# Fitting a nanobody to an acidic, helical site on a DUF6879 protein

The site on this DUF6879 family protein, from Yinghuangia sp. ASG 101, mixes acidic side chains with aromatic rings, exposed backbone and nearby arginines. A binder has to cover the nonpolar surface while finding partners for the polar groups it takes out of water. Every structure and binding outcome here comes from computation, not experiment.

Target sequence: MPRQHTVTIDELFDTCARSAVHLELRDQYALGTQADAFAAWRAGKLSREERAARWNGFHETVTAAVGRGVVFRRLRVVSVPVSPYIAFEHAGTAAAIKAGEDVRWVARFDVRDLLLPSHDFWIFDDRWITWAVFDGEGVVRSREVDDDPSLAAHLMTGFEQAWQRAIPHAEFKV

Starting nanobody: QVQLQESGGGLVQAGGSLRLSCAASGNLRKFDDLGWYRQAPGKEREFVAAITYRGTANYADSVKGRFTISRDNAKNTVYLQMNSLKPEDTAVYYCASEWGGYWGQGTQVTVSS

Modelled complex:
């Protein structure tokens, strides 16, 4: 038997065959190098069109996977009125959609009755679960992977319930 | 963790060229872009250029046509070729992981007139 290793999220993006779903729960994440762009956005010095035009390596990864037939869904659970950070992310979502993601938004209060997990996740092929573990300032401190179809099915039940309530990106007003 | 190490800075006369290098090590995410930022004394840090794993480059307007970013994935190294340098290009240049938020320590570029 070959040595078992922890599969990485990058390997899962490269190898997934059917589906990738992403649940995002925070109103704020650490900006990293996007801090300058966000400051310009807050100051009114970065247009929605300029924000939407930025193409990055994640978009390339998604496009490649969609070319293999993978269905990508992204659900953003947000507080309303949206934060300036979420408005900035909403402006940038056009590139994700061009890459092939189906992106929906739902107000946090509208899913208050669902037992969603407290952590953001990806689920690949209804099996592999990746977690981004954030500290209180939105910095990723670790990435964890579960190979657990039963847990994936459980999480997908909540995801699908929230997804059915969610508003497609083009219809969600910020 | 990701560690970023810049090199190649120095003093050059206006109109000259420099090539900066940044070696990335550690758990760099494949879709995480690598880029260059710069900060002149008394100014805010500004975006210069970034490149994806597959080679798509983005540039700030102020450097477009003069600077070229490239990437050698076998060496996990990103380069910034800076041509037609101007005194206003004088700054500390930082290598950065775009999404991971990791920064190198910076390398000084000084363009004399």
């Amino acid at each position: 038997m070959p040595r078992q290793h922890t599969v990485t999220i990058d390997e899962l993006f490269d190898t997934c065959a059917r589906s990738a779903v992403h649940l995002e729960l925070r109103d704020q994440y650490a900006l990293g190098t996007q801090a300058d762009a966000f400051a310009a956005w807050r100051a009114g010095k970065l247009s929605r069109e300029e924000r939407a035009a930025r193409w990055n390596g994640f978009h390339e990864t998604v496009t490649a996977a969609v070319g293999r037939g993978v269905v990508f869904r992204r659900l953003r659970v947000v507080s309303v009125p949206v934060s300036p950070y979420i408005a900035f992310e909403h402006a940038g979502t056009a590139a994700a959609i061009k890459a092939g993601e189906d992106v929906r938004w739902v107000a946090r209060f509208d899913v208050r009755d669902l037992l969603l997990p407290s952590h953001d996740f990806w689920i690949f092929d209804d099996r592999w679960i990746t977690w981004a573990v954030f500290d209180g300032e939105g910095v990723v401190r670790s990435r964890e992977v579960d190979d657990d179809p039963s847990l994936a099915a459980h999480l997908m039940t909540g995801f699908e319930q929230a997804w059915q309530r969610a508003i497609p990106h083009a219809e969600f007003k910020v | 963790q990701v560690q970023l190490q810049e090199s190649g800075g120095g003093l050059v006369q206006a109109g000259g060229s420099l090539r900066l290098s940044c070696a990335a090590s550690g758990n760099l995410r494949k879709f995480d872009d690598l880029g260059w930022y710069r900060q002149a004394p008394g100014k805010e840090r500004e975006f210069v250029a970034a490149i994806t794993y597959r080679g798509t480059a983005n540039y700030a307007d102020s450097v477009k046509g003069r600077f070229t970013i490239s990437r050698d994935n076998a060496k996990n190294t990103v380069y910034l070729q800076m041509n037609s340098l101007k005194p206003e290009d004088t700054a500390v240049y930082y290598c950065a992981s775009e999404w991971g938020g990791y920064w190198g320590q910076g390398t000084q570029v000084t363009v004399s007139s």

Residues are numbered sequentially along each chain, not by an antibody scheme. Each round makes a mutation in the incumbent, the best nanobody so far.

## CDR1 and CDR2 along the target's helices

Round 1 changes aspartate 33 to tyrosine in CDR1. The aspartate rests against target Asn56 and hydrogen-bonds to the backbone of target Gly57. The mutation is predicted to weaken binding sharply. No reliable pose emerges, but a bulky ring plausibly cannot fit where a short carboxylate meets the backbone.

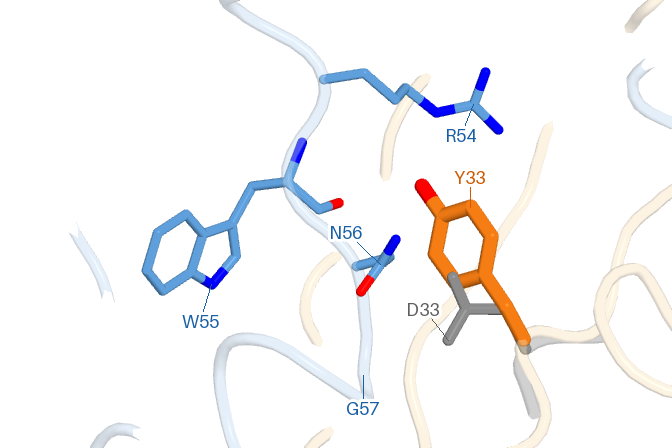
Aspartate 33 (gray) to tyrosine (orange), laid onto the earlier pose, with target Arg54, Trp55, Asn56 and Gly57 in blue. The close-ups each come from a single predicted structure, whose polar contacts are dashed; the text goes by what most predictions agree on, which may be fewer bonds.

Round 2 takes threonine 52 to valine in CDR2. The threonine touches target Asn56, Gly57 and Glu60, hydrogen-bonding to the glutamate. The variant scores below the incumbent. Valine keeps the packing but lacks the hydroxyl for that bond, the likely cost. CDR1 also loses some contact with target Asp10.

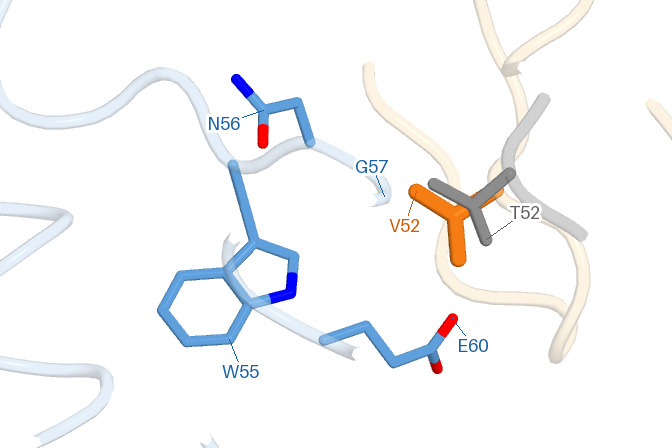
Threonine 52 to valine, beside target Asn56, Gly57 and Glu60.

Round 3 tries threonine 52 to isoleucine, again replacing a partner of target Glu60. This design is predicted to bind far worse. It cannot be placed with confidence, and extra bulk may compound the loss of the hydroxyl.

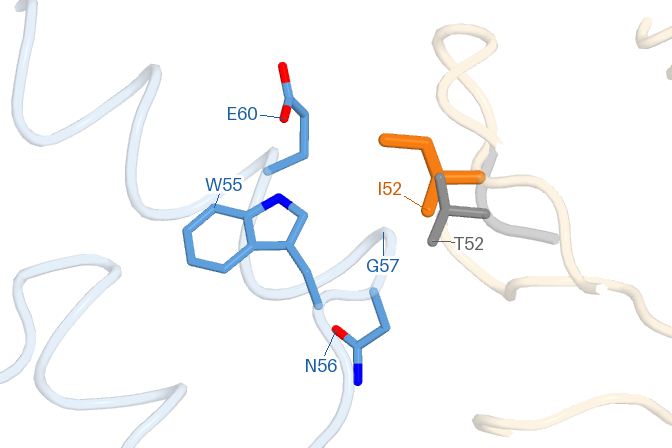
Threonine 52 to isoleucine, with target Asn56, Gly57 and Glu60.

Round 4 changes lysine 30 to leucine in CDR1. The lysine forms a salt bridge with target Asp14 and lies against target Asp10, to which its backbone hydrogen-bonds. Predicted binding is about unchanged, so the incumbent stays. Leucine preserves this position's contacts with Asp10, suggesting that the salt bridge is dispensable.

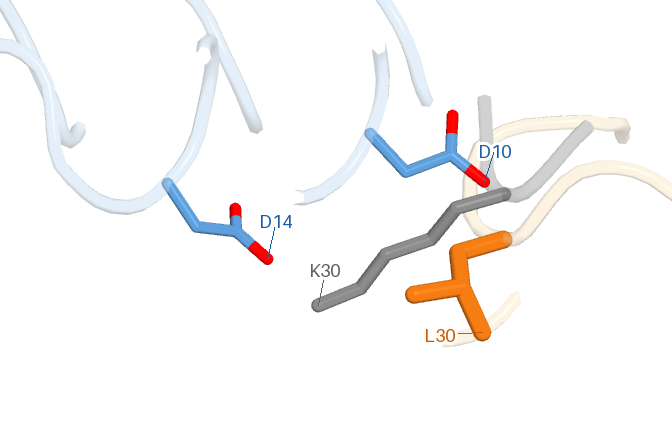
Lysine 30 to leucine, near target Asp10 and Asp14.

Round 5 takes lysine 30 to proline, at the same contact with target Asp10 and Asp14. The mutation is expected to hurt. The pose is uncertain, but proline lacks an amide hydrogen and restricts the loop, so it may disrupt the backbone bond to Asp10.

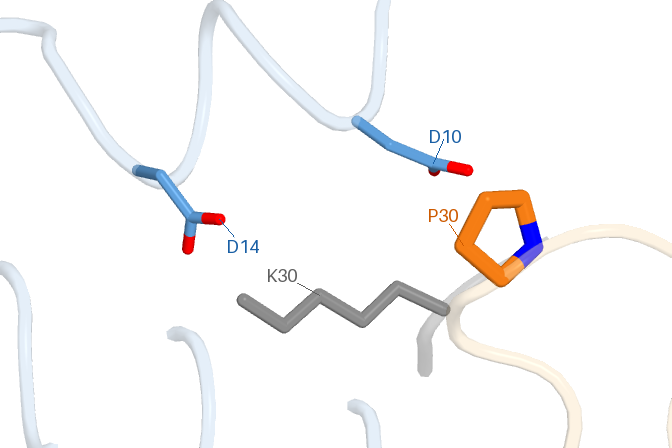
Lysine 30 to proline, near target Asp10 and Asp14.

Round 6 changes asparagine 58 to tyrosine in CDR2, where the asparagine hydrogen-bonds to the backbone of target Trp55. The variant scores level with the incumbent and is not kept. Tyrosine leans on Trp55 instead, and binder Phe31 gains a backbone hydrogen bond with target Phe58. Gains and losses may cancel.

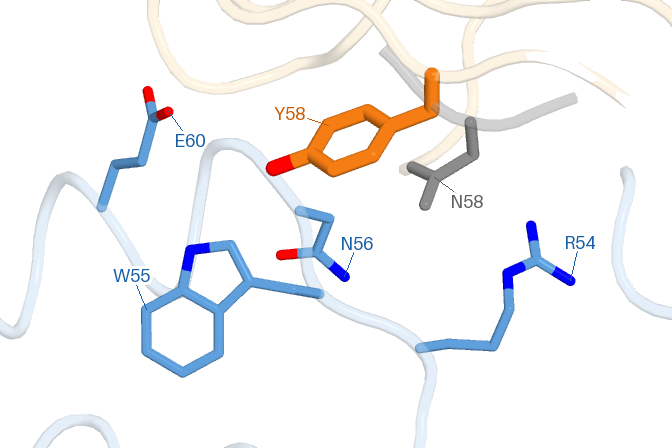
Asparagine 58 to tyrosine, with target Arg54, Trp55, Asn56 and Glu60.

## CDR3 and the edge of CDR1

Round 7 changes tryptophan 99 to methionine in CDR3. The tryptophan only grazes target Asn56. The mutation is predicted to strengthen binding greatly, and this design becomes the incumbent. Methionine makes no persistent target contact here, and binder Arg29 stops packing against target Asp10, so the contacts do not explain the gain.

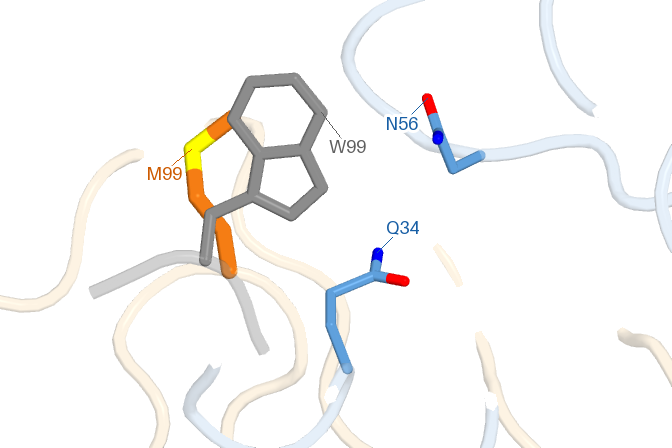
Tryptophan 99 to methionine, near target Gln34 and Asn56.

Round 8 takes arginine 29 to tyrosine in CDR1. The arginine forms a salt bridge with target Asp10 but sits close to the like charge of target Arg143. The variant scores above the incumbent and replaces it, carrying Met99 along. Tyrosine lies against target Ile9 and Arg143. Relief of repulsion, with or without help from this packing, probably outweighs the lost salt bridge.

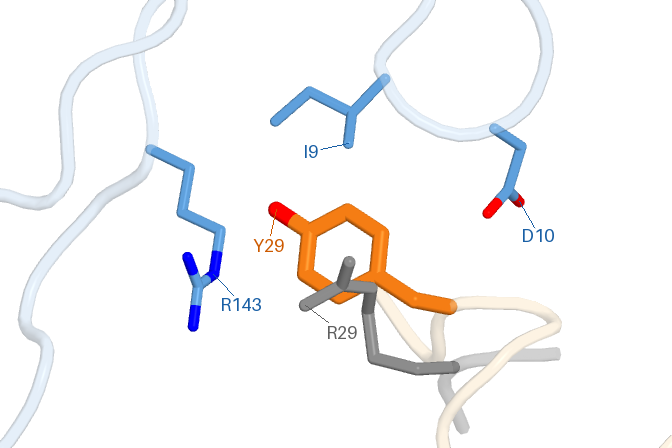
Arginine 29 to tyrosine, among target Ile9, Asp10 and Arg143.

Round 9 changes serine 97 to glutamine, at a CDR3 position that just brushes target Thr33. Predicted binding holds steady, and serine stays. Glutamine's contact is equally marginal, which may be why the extra length matters little.

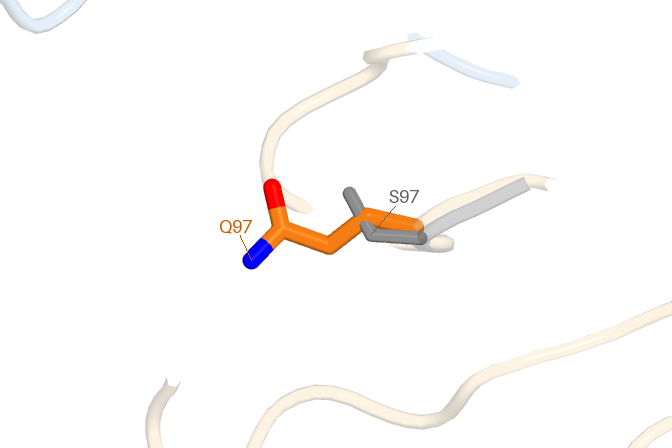
Serine 97 to glutamine, with no target residue close enough to draw.

Round 10 takes glutamate 98 to threonine. This CDR3 glutamate sits against target Thr33 and hydrogen-bonds to it through both backbone and side chain. The variant is predicted to bind worse. Only the backbone bond survives, presumably because threonine is too short to reach.

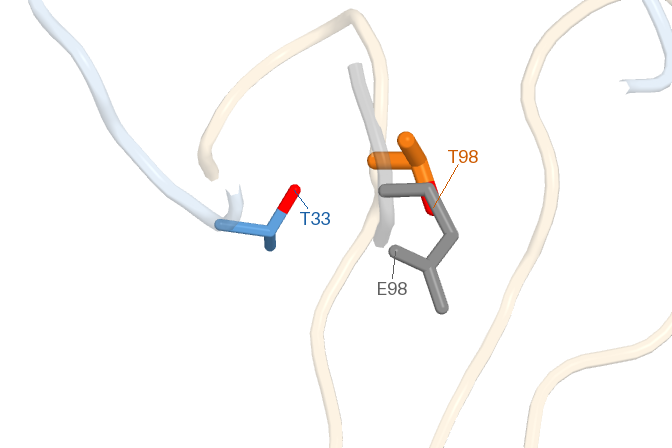
Glutamate 98 to threonine, beside target Thr33.

## The target's aromatic patch and its polar rim

Round 11 changes phenylalanine 31 to asparagine in CDR1. The ring nestles against target Phe13 and Phe58, and its backbone hydrogen-bonds to that of Phe58. This mutation is expected to hurt. Asparagine touches target Gly57, Phe58 and Thr61 and hydrogen-bonds to Thr61, apparently a poor exchange for aromatic packing and the backbone bond.

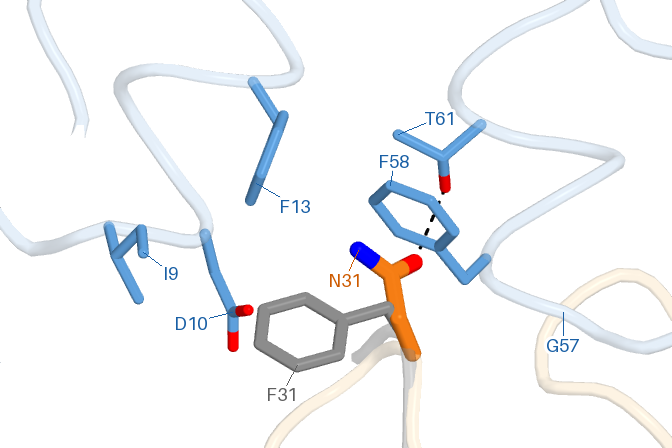
Phenylalanine 31 to asparagine, with target Phe13, Gly57, Phe58 and Thr61.

Round 12 repeats aspartate 33 to tyrosine, now alongside binder Tyr29 and Met99. The aspartate still meets target Asn56 and the Gly57 backbone. The variant scores far below the incumbent. Again no dependable pose appears, consistent with a local misfit that the other mutations do not relieve.

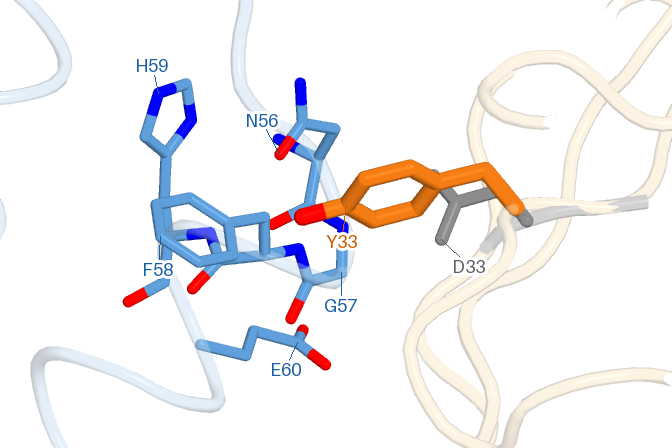
Aspartate 33 to tyrosine, laid onto the earlier pose, with target Asn56 through Glu60.

Round 13 takes tyrosine 29 to asparagine, removing the ring from target Ile9 and Arg143. The design is predicted to bind about as well, and tyrosine stays. Asparagine touches target Asp10, while binder Asn58 gains contact with target Arg54. Since such different neutral residues perform alike, the gain in round 8 probably comes mainly from removing the positive charge.

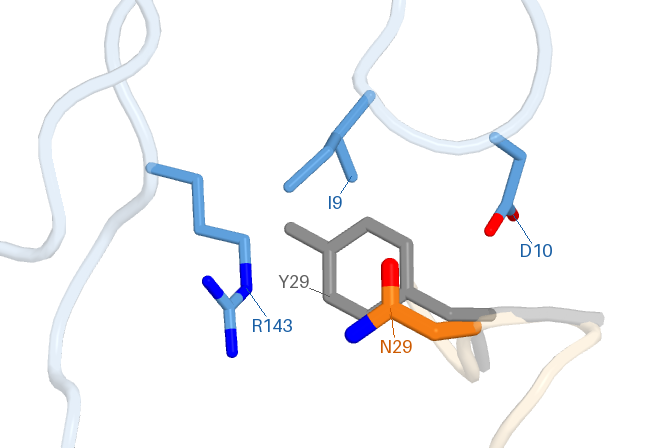
Tyrosine 29 to asparagine, among target Ile9, Asp10 and Arg143.

Round 14 changes phenylalanine 31 to glutamine, at the contact with target Phe13 and Phe58. The mutation is predicted to weaken binding greatly. Glutamine turns to target Asp10 and Asp14, and binder Lys30 loses its packing and salt bridge there. Abandoning the aromatic patch while disturbing a neighbor may explain why it fares worse than asparagine.

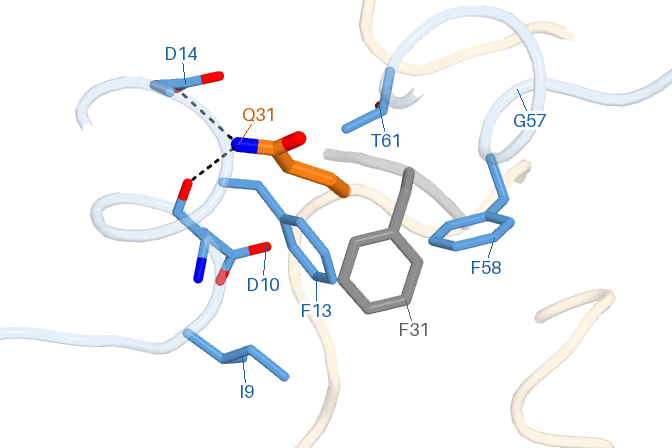
Phenylalanine 31 to glutamine, with target Asp10, Phe13, Asp14 and Phe58.

Round 15 takes threonine 52 to leucine. In the incumbent, the threonine touches target Gly57 and hydrogen-bonds to target Glu60. The variant is predicted to bind far worse. Leucine settles against target Trp55, Asn56 and Gly57, and the pose shifts. New contacts form elsewhere, but target Thr33 loses its hydrogen bonds to binder Glu98 and its packing with binder Trp103. The larger side chain seems to push the nanobody out of register.

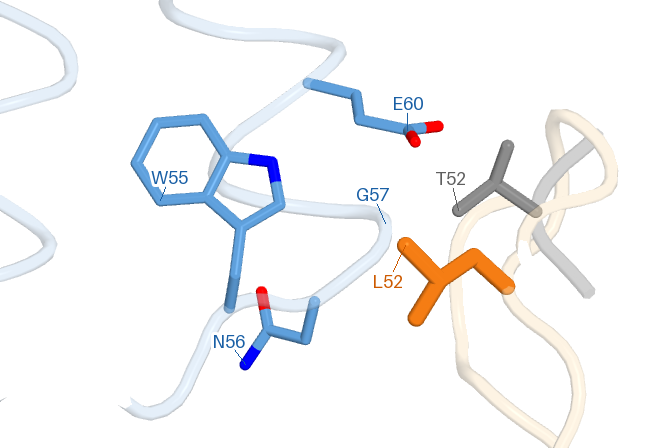
Threonine 52 to leucine, with target Trp55, Asn56, Gly57 and Glu60.

Round 16 changes lysine 30 to serine, replacing the side chain that lies along target Asp10 and pairs with target Asp14. The variant scores below the incumbent. Serine retains only the backbone bond to Asp10. Since leucine is tolerated without the salt bridge in the starting design, lost packing is the likelier cause.

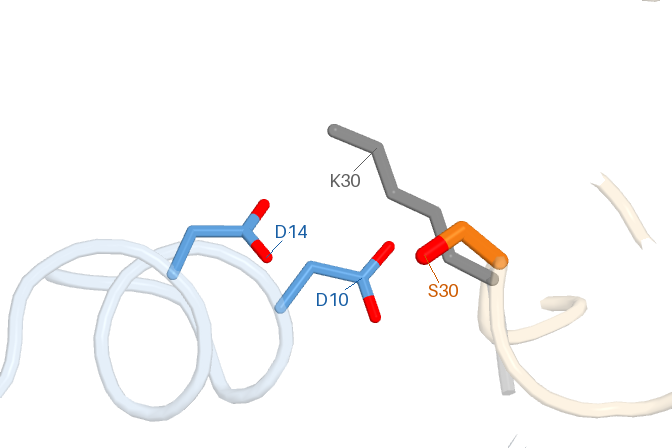
Lysine 30 to serine, near target Asp10 and Asp14.

## The whole interface

The best design carries tryptophan 99 to methionine and arginine 29 to tyrosine, and is predicted to bind far better than the start. In its confidently modelled complex, binder Met99 does touch target Phe58.

Its sequence: QVQLQESGGGLVQAGGSLRLSCAASGNLYKFDDLGWYRQAPGKEREFVAAITYRGTANYADSVKGRFTISRDNAKNTVYLQMNSLKPEDTAVYYCASEMGGYWGQGTQVTVSS

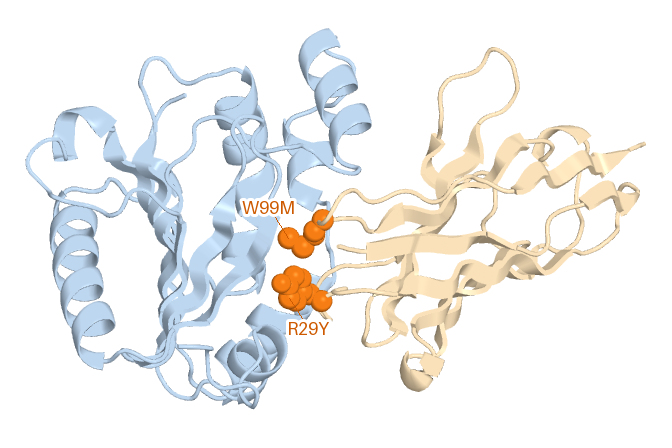
The final complex, with the target pale blue, the binder pale orange and the changed side chains, Tyr29 and Met99, as orange spheres.

In CDR1, the predictions favor an aromatic ring at 31 against target Phe13 and Phe58, and aspartate at 33 facing the target's Gly57 backbone. Position 30 does best with a side chain long enough to pack against target Asp10, charged or not, and position 29 with a neutral residue beside target Arg143.

In CDR2, they favor a small hydrogen-bonding threonine at 52 for target Glu60. In CDR3, they favor glutamate's reach from 98 to target Thr33 and, for unclear reasons, methionine over tryptophan at 99. Binder positions 58 and 97 tolerate the mutations tried.

The predictions disfavor arginine at 29, proline or serine at 30, polar amides at 31, tyrosine at 33, threonine at 98, and aliphatic residues at 52, especially those larger than threonine.